The starting design is a nanobody of 117 residues, modelled with all three of its CDR loops against a largely helical surface of a bacterial beta-lactamase. Every structure here is a prediction, and every verdict on binding comes from scoring those predicted interfaces, with nothing measured.

Target sequence: MKKTFIALSLFTTLVHADLFNDGVKAYENGNYKEAMRLYEKAALQGNTNAQYNLGVMYANGKGVRQDFTKALKWFQIAADHRDASAQYNLGIMYENGRGVRQNKSQAKEFYGQACDNGLQLGCEAYKDLNEKGF

Starting nanobody: EVQLVESGGGLVQPGGSLRLSCAASGGISEGKPMGWFRQAPGKEREFVAAILWAFDKKAYADSVKGRFTISADNSKNTAYLQMNSLKPEDTAVYYCAKHNNASGADWGQGTLVTVSS

Modelled complex:
Amino acid sequence: MKKTFIALSLFTTLVHADLFNDGVKAYENGNYKEAMRLYEKAALQGNTNAQYNLGVMYANGKGVRQDFTKALKWFQIAADHRDASAQYNLGIMYENGRGVRQNKSQAKEFYGQACDNGLQLGCEAYKDLNEKGF
Amino acid sequence: EVQLVESGGGLVQPGGSLRLSCAASGGISEGKPMGWFRQAPGKEREFVAAILWAFDKKAYADSVKGRFTISADNSKNTAYLQMNSLKPEDTAVYYCAKHNNASGADWGQGTLVTVSS
């Protein structure tokens, strides 16, 4: 019973990981709408990399019309799961007023989160805004 | 995990140019930052350049701005660092890196660049 349950759980995990990897393959082949479909399924199942990639696709208008509001939403979901790249991109969005009203103090906070979660780019951006008095 | 393989390092005279390549065996995801770091003998590893992907932004260390250019070719799963106007101070092992949440980054093995007469 325990061995059978563990094996089934591992198989289910591998199938869910394949959704994200299939999305990456579709993206690399230029199938952006299919990539979004696969990323959305993976993201709804909690795949943080898929949540992040949806944010990037909306921010850049890849496979969909550019939409900073939806990009912000997906980056926030990934950032809540401690995705340092998403936290950094939220920093960029608040610093420049993309999809939200510009707020450099809020940008500094997101850059600090990215830094704390291991993205050195976040540390440098935090330091820059801090030195500017934000 | 992605395997990253750097190439293009070598010996070059001051003022010369080199182009480094970083091939990714699992594809280059356009989602996560990817870039280059370097480590000179006896010094800490330092940031050189990165592609941020979102917003089509690139970042450079102040010491290389105007001389180095980062780019990528997604059809070849390869990132590039074009290094112009090289100085002896650019001598280092150059590492390709791609951010990931589990380990902080995936790293290549490095390629040596020596700028010397």

Numbering runs sequentially along each chain and follows no antibody scheme. In CDR1, Glu30 hydrogen-bonds to the target's Tyr27, and the Gly31 backbone to its Tyr52. The binder's Lys32 forms a salt bridge with target Asp83, while Pro33 rests against target Ser85 and Leu121. CDR2 is mostly nonpolar at the interface: Ala50 meets target Leu121, Leu52 meets target Tyr88, and Phe55 lies among the target's Ala59, Asn89, Ile92, Met93 and Arg98. From CDR3, His99 and Asn101 hydrogen-bond to the target's Ser85 and Asp83, respectively.

Each design makes one or two substitutions in the parent sequence, meaning the best sequence so far, and is compared with it.

Ala50Trp, in CDR2, gives a poorer predicted binder. The alanine's methyl group sits against target Leu121, whereas the tryptophan design cannot be placed reliably on the target. A large indole probably lacks room where a methyl already reaches the opposite surface.

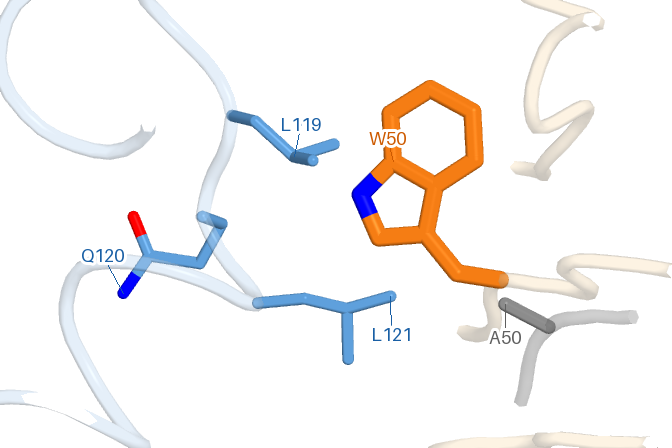
Ala50Trp near target Leu119, Gln120 and Leu121, with the old side chain in gray, the new one in orange and target residues in blue. Here and below, any dashes link polar atoms that lie close in one sampled model; the discussion ignores those that don't recur across predictions.

Glu30Ala and Lys32Tyr, made together in CDR1, leave computed binding about the same. Ala30 still touches target Tyr27 but cannot make the glutamate's hydrogen bond. Tyr32 keeps the lysine's contact with target Tyr52, adds one with Ser85, and replaces the salt bridge with hydrogen bonds to Asn49 and Asp83. Gains and losses may cancel, though the pair does not tell us what each substitution contributes. The parent sequence is unchanged.

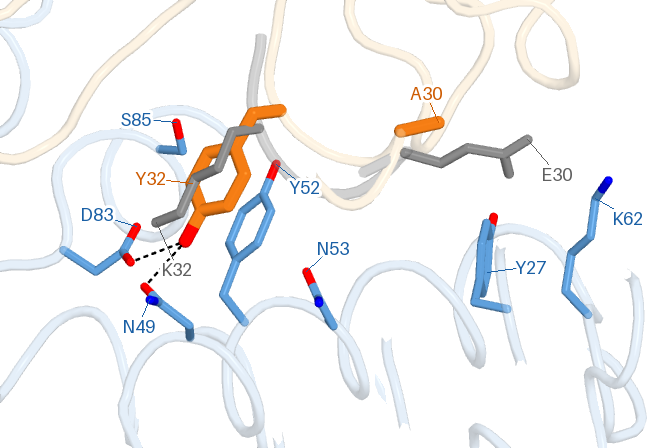
Glu30Ala and Lys32Tyr with target Tyr27, Asn49, Tyr52, Asp83 and Ser85.

With Phe55His and Asp56Gly in CDR2, the design is far less likely to bind, by the model. Phe55 fills a partly nonpolar site around target Ile92 and Met93, while Asp56 has no consistent partner on the target. The new complex is too uncertain to read contacts from. A smaller, more polar ring may suit that site badly, but glycine could also loosen the loop, so neither substitution takes the blame alone.

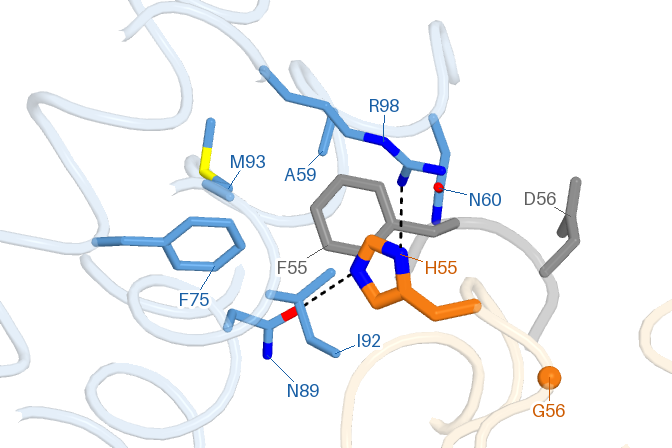
Phe55His and Asp56Gly with target Ala59, Asn89, Ile92, Met93 and Arg98.

Asn101Val, in CDR3, is predicted to weaken binding. The asparagine lies against target Asp83 and hydrogen-bonds to it, and with valine the model finds no dependable arrangement. A plausible cause is that a hydrocarbon side chain offers the carboxylate no hydrogen-bond donor.

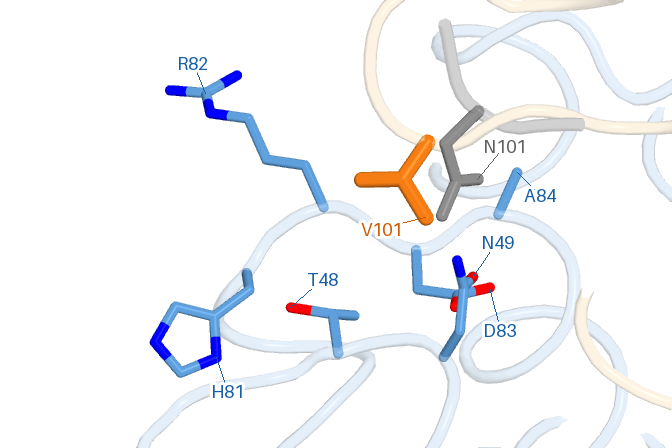
Asn101Val with target Thr48, Asn49, Asp83 and Ala84.

Computed binding goes down with His99Lys, also in CDR3. The histidine touches target Ala84 and Leu119 and hydrogen-bonds to Ser85, but the lysine design has no trustworthy placement. Perhaps a flexible chain ending in a single amine cannot replace a flat group that both packs and hydrogen-bonds.

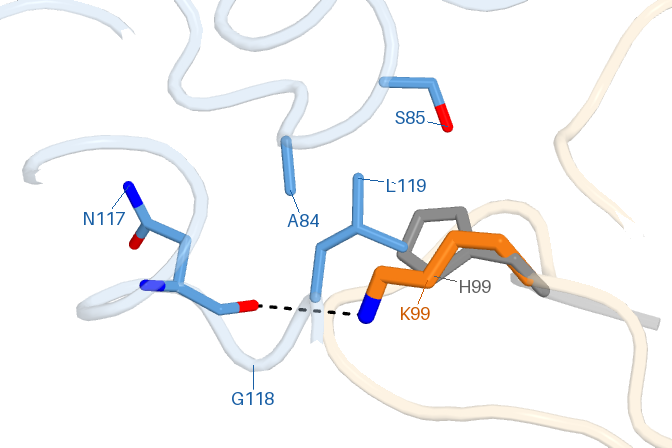
His99Lys with target Ala84, Ser85, Gly118 and Leu119.

The Asn101Pro design is expected to be a weaker binder, and its position on the target is uncertain. Like valine, proline removes the amide that bonds to target Asp83. It also removes the backbone NH and restricts the loop's shape, either of which could add to the cost.

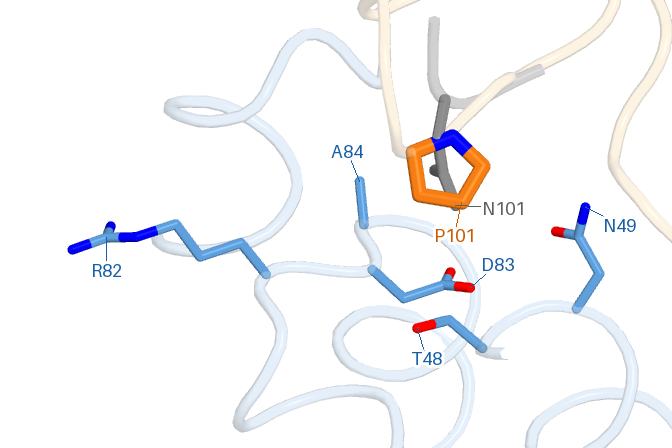
Asn101Pro with target Thr48, Asn49, Asp83 and Ala84.

Ile28Leu, in CDR1, makes no real difference to predicted binding. Neither side chain holds a lasting contact with the target, so exchanging one isomer for the other changes little. The nearby hydrogen bond from binder Glu30 to target Tyr27 disappears without evident cost, which suggests that it contributes little. Ile28 stays.

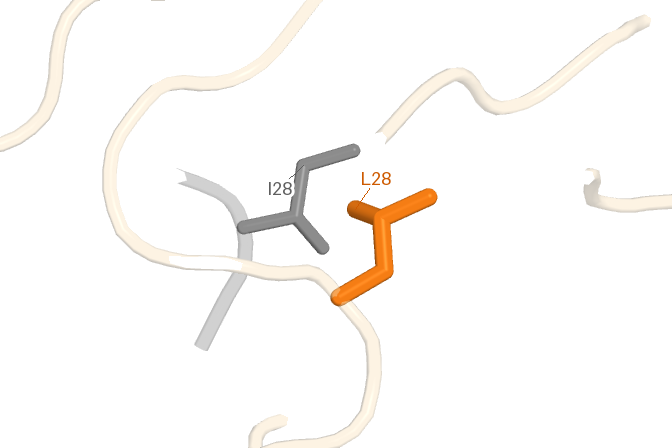
Ile28Leu, with no target residue close enough to be drawn.

Combining Ala54Thr with Phe55Lys in CDR2 yields a much poorer predicted binder. In the parent sequence, Ala54 only grazes target Val56, Asn60 and Asn89, while Phe55 is surrounded by target side chains. The model cannot settle on a complex for the new design. Lysine would put a positive charge beside target Ile92, Met93 and the like-charged Arg98, a likely problem, although the threonine's share is unknown.

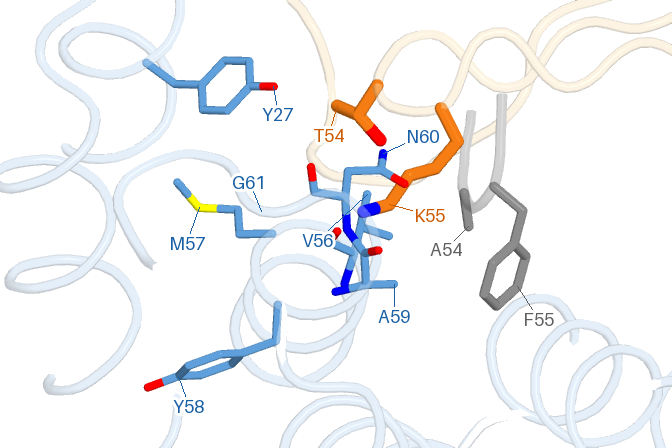
Ala54Thr and Phe55Lys, laid onto the earlier design's pose, with target Val56, Ala59 and Asn60.

With Asn101Gln, the design is about as likely to bind as the parent sequence, by the model. The longer side chain gives up the hydrogen bond to target Asp83 but still lies against it, touches Thr48 and hydrogen-bonds to the backbone of His81. Set beside valine and proline, this suggests that the position favors a polar amide, whose exact partner can vary. Asn101 is retained.

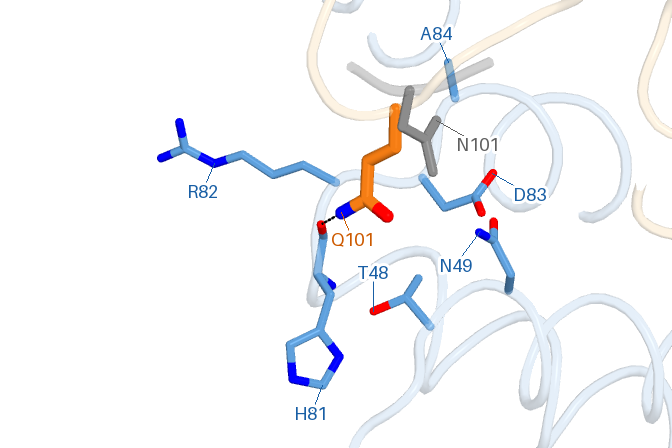
Asn101Gln with target Thr48, His81 and Asp83.

Phe55Tyr is predicted to weaken binding sharply. The only addition is a hydroxyl on the ring that sits among target Ala59, Asn89, Ile92, Met93 and Arg98, yet the model no longer places the nanobody with any assurance. The site may be too tight for the extra atom, or may bury it without a partner. Because this substitution is made alone, it shows that position 55 is sensitive in its own right.

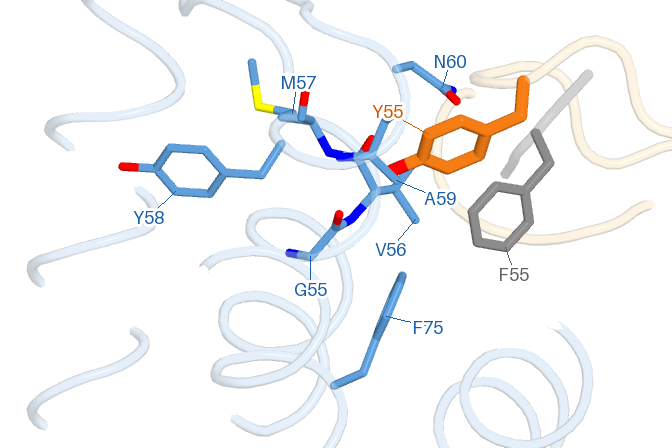
Phe55Tyr, laid onto the earlier design's pose, with target Val56, Ala59, Asn60 and Phe75.

Glu30Ser in CDR1 and His99Arg in CDR3 together give a better predicted binder. Ser30 leaves target Tyr27 and only brushes Tyr52 and Asn53. Arg99 gives up the histidine's contacts with target Ala84 and Ser85, keeps Leu119, and hydrogen-bonds to the backbone of Gly118. The binder's Asn101 also shifts, losing its packing against target Asp83 while gaining contacts with Phe20 and Asn49, including a backbone hydrogen bond to the latter.

Since lysine at position 99 lowers computed binding, positive charge alone is an unlikely explanation. Arginine's longer reach and flat, donor-rich end may suit the target backbone better, but Ser30 could also contribute. Both substitutions enter the parent sequence.

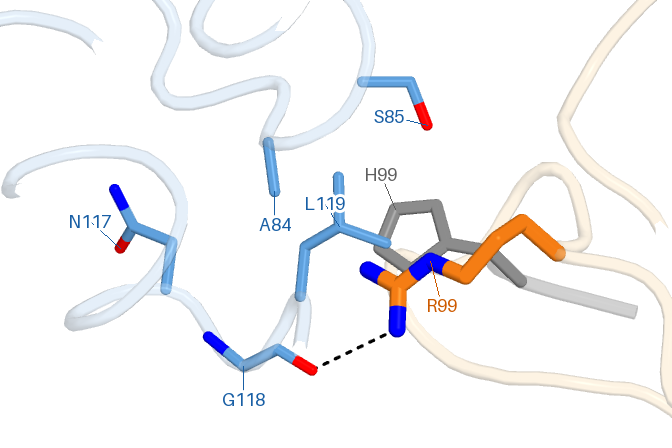
His99Arg with target Ala84, Ser85, Asn117, Gly118 and Leu119.

Computed binding goes down steeply when Leu52Trp in CDR2 is paired with Arg99Thr in CDR3. Leu52 rests against target Tyr88, and Arg99 reaches target Gly118 and Leu119; no reliable structure shows what their replacements do. Tryptophan may crowd the tyrosine, and threonine is probably too short to stand in for arginine. Either or both could be responsible.

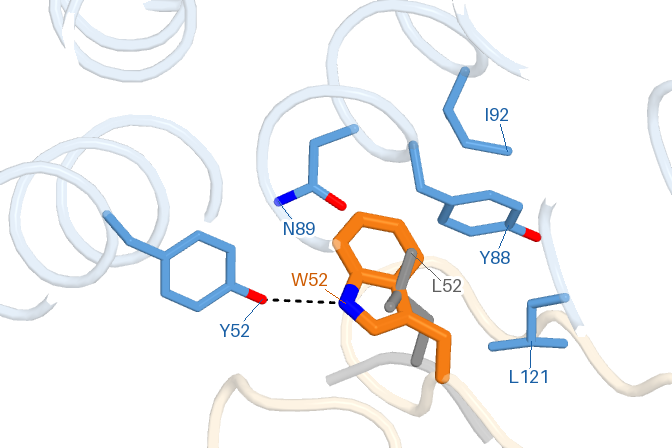
Leu52Trp with target Tyr52, Tyr88, Asn89, Ile92 and Leu121.

Pro33Thr, in CDR1, makes the design much less likely to bind, by the model. The proline ring fits against target Ser85 and Leu121, and with threonine the placement becomes doubtful. Proline supplies a compact nonpolar surface and also restrains the backbone beside binder Lys32, so threonine may cost both packing and loop shape.

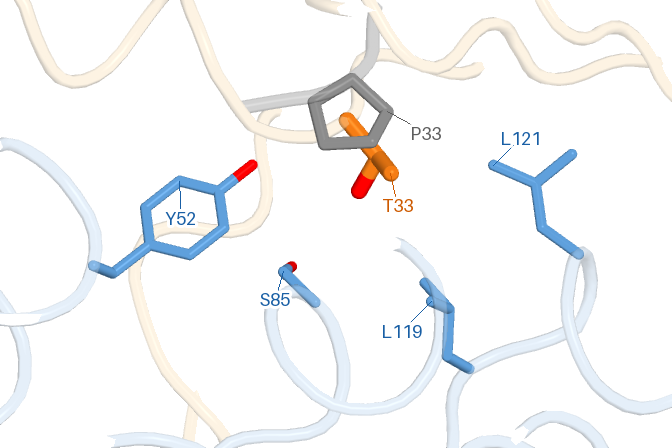
Pro33Thr with target Tyr52, Ser85, Leu119 and Leu121.

Lys32Arg is predicted to strengthen binding. Arginine preserves the lysine's salt bridge with target Asp83 and its contact with Tyr52, and adds hydrogen bonds to Asn49 and Ser85. Its guanidinium can apparently serve several polar neighbors while keeping the charge, which the earlier tyrosine lacks. Elsewhere, some contacts lapse and others form, including binder Pro33 with target Leu119 and binder Ala59 with target Glu124. Arg32 is carried forward.

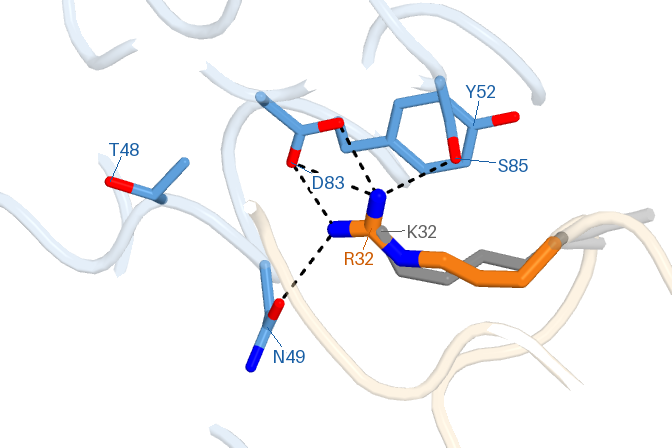
Lys32Arg with target Asn49, Tyr52, Asp83 and Ser85.

The Ile51Gln design, altered in CDR2, is a poorer predicted binder. Isoleucine makes only glancing contact with target Leu121, and glutamine makes none that persists. Binder Pro33 loses target Leu119 and Leu121, and framework Phe47 loses target Gln120, although binder Leu52 and Phe55 gain contacts. The direct contacts explain little here. This position usually faces the nanobody's core, so a polar residue may disturb the support for the loops.

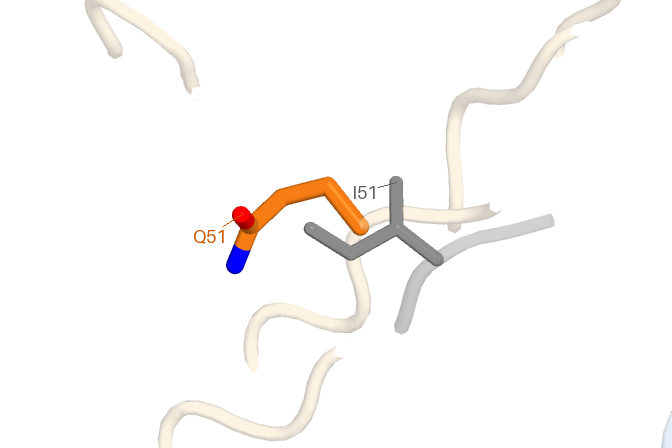
Ile51Gln, with no target residue near enough to be drawn.

With Ala54Leu in CDR2, the design is expected to be a much stronger binder. Where alanine only skims target Val56 and Asn60, leucine sits firmly against target Val56 and Ala59, probably covering nonpolar surface that a methyl leaves open. Other contacts adjust too: binder Arg32 settles against target Ser85, Phe55 against Arg98, and Arg99 gains a hydrogen bond to the target's Asn117 backbone. The binder's Ala102 loses its contacts with target Asp83 and Ala84. Leu54 joins the parent sequence.

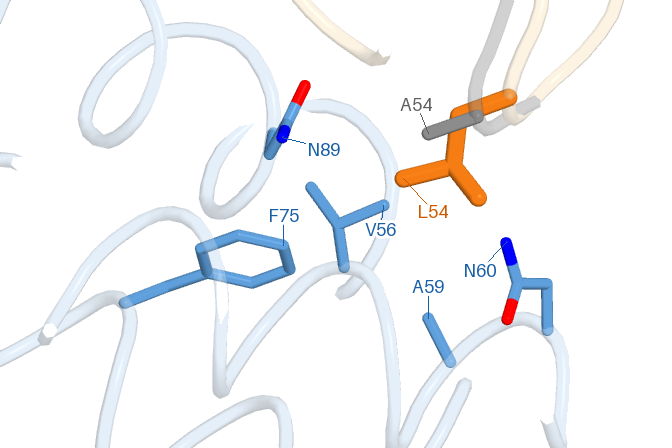
Ala54Leu with target Val56, Ala59, Asn60, Phe75 and Asn89.

Ile28Leu, made in this updated parent sequence, leaves computed binding essentially unchanged. The isoleucine lightly touches target Asn49, and the leucine lightly touches target Glu28. Neither appears to do much at the interface, and Ile28 is kept.

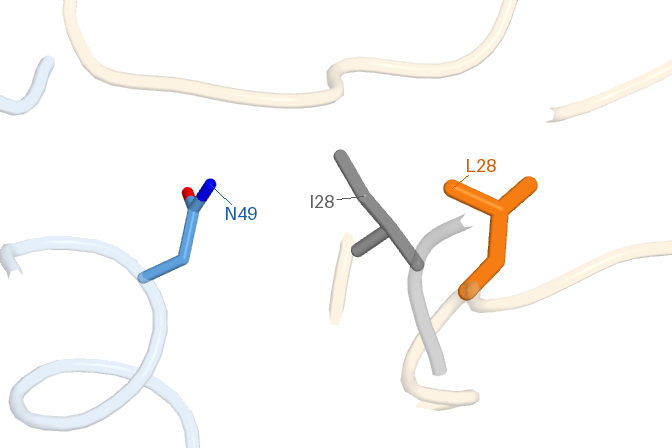
Ile28Leu with target Asn49.

The best design overall carries Glu30Ser, Lys32Arg, Ala54Leu and His99Arg. It is a far better predicted binder than the starting design, and its interface is modelled with confidence.

Final nanobody: EVQLVESGGGLVQPGGSLRLSCAASGGISSGRPMGWFRQAPGKEREFVAAILWLFDKKAYADSVKGRFTISADNSKNTAYLQMNSLKPEDTAVYYCAKRNNASGADWGQGTLVTVSS

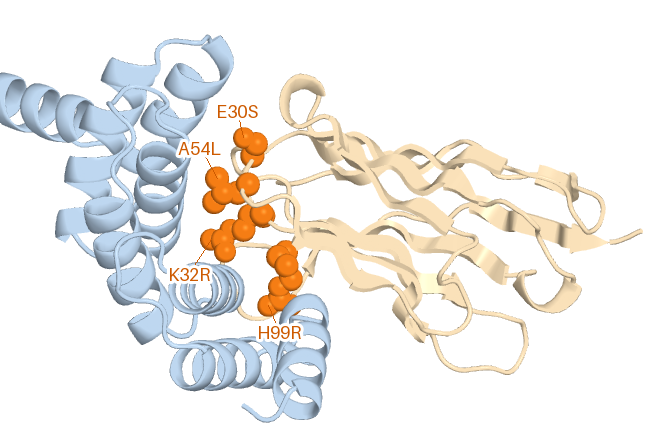
The whole final complex, with the target in pale blue, the binder in pale orange and the side chains that differ from the start as orange spheres.

Against this target, the predictions favor closely fitted nonpolar side chains in CDR2. Leucine at binder position 54 covers target Val56 and Ala59, and phenylalanine at 55 lies against target Asn89, Ile92 and Arg98. The binder's Leu52 meets target Tyr88, while its small Ala50 and rigid Pro33 meet target Leu121, with Ile51 probably supporting the loops from behind.

On the polar side, they favor long hydrogen-bond donors. Arginine at binder position 32 engages target Asp83, Asn49 and Ser85. Arginine at 99 reaches the target backbone at Asn117 and Gly118, though its benefit is seen only together with Ser30. Position 101 does best with an amide among the residues tried, while 28 accepts either isoleucine or leucine and 30 appears not to need its glutamate.

The predictions disfavor tryptophan at 50, threonine at 33, glutamine at 51, lysine at 99, and valine or proline at 101. Even an added hydroxyl at 55 is costly, and histidine or lysine there, like tryptophan at 52 and threonine at 99, remains suspect from paired substitutions. Added size is favored where there seems to be open nonpolar surface to cover, as at 54, and disfavored where a side chain already appears to fit snugly.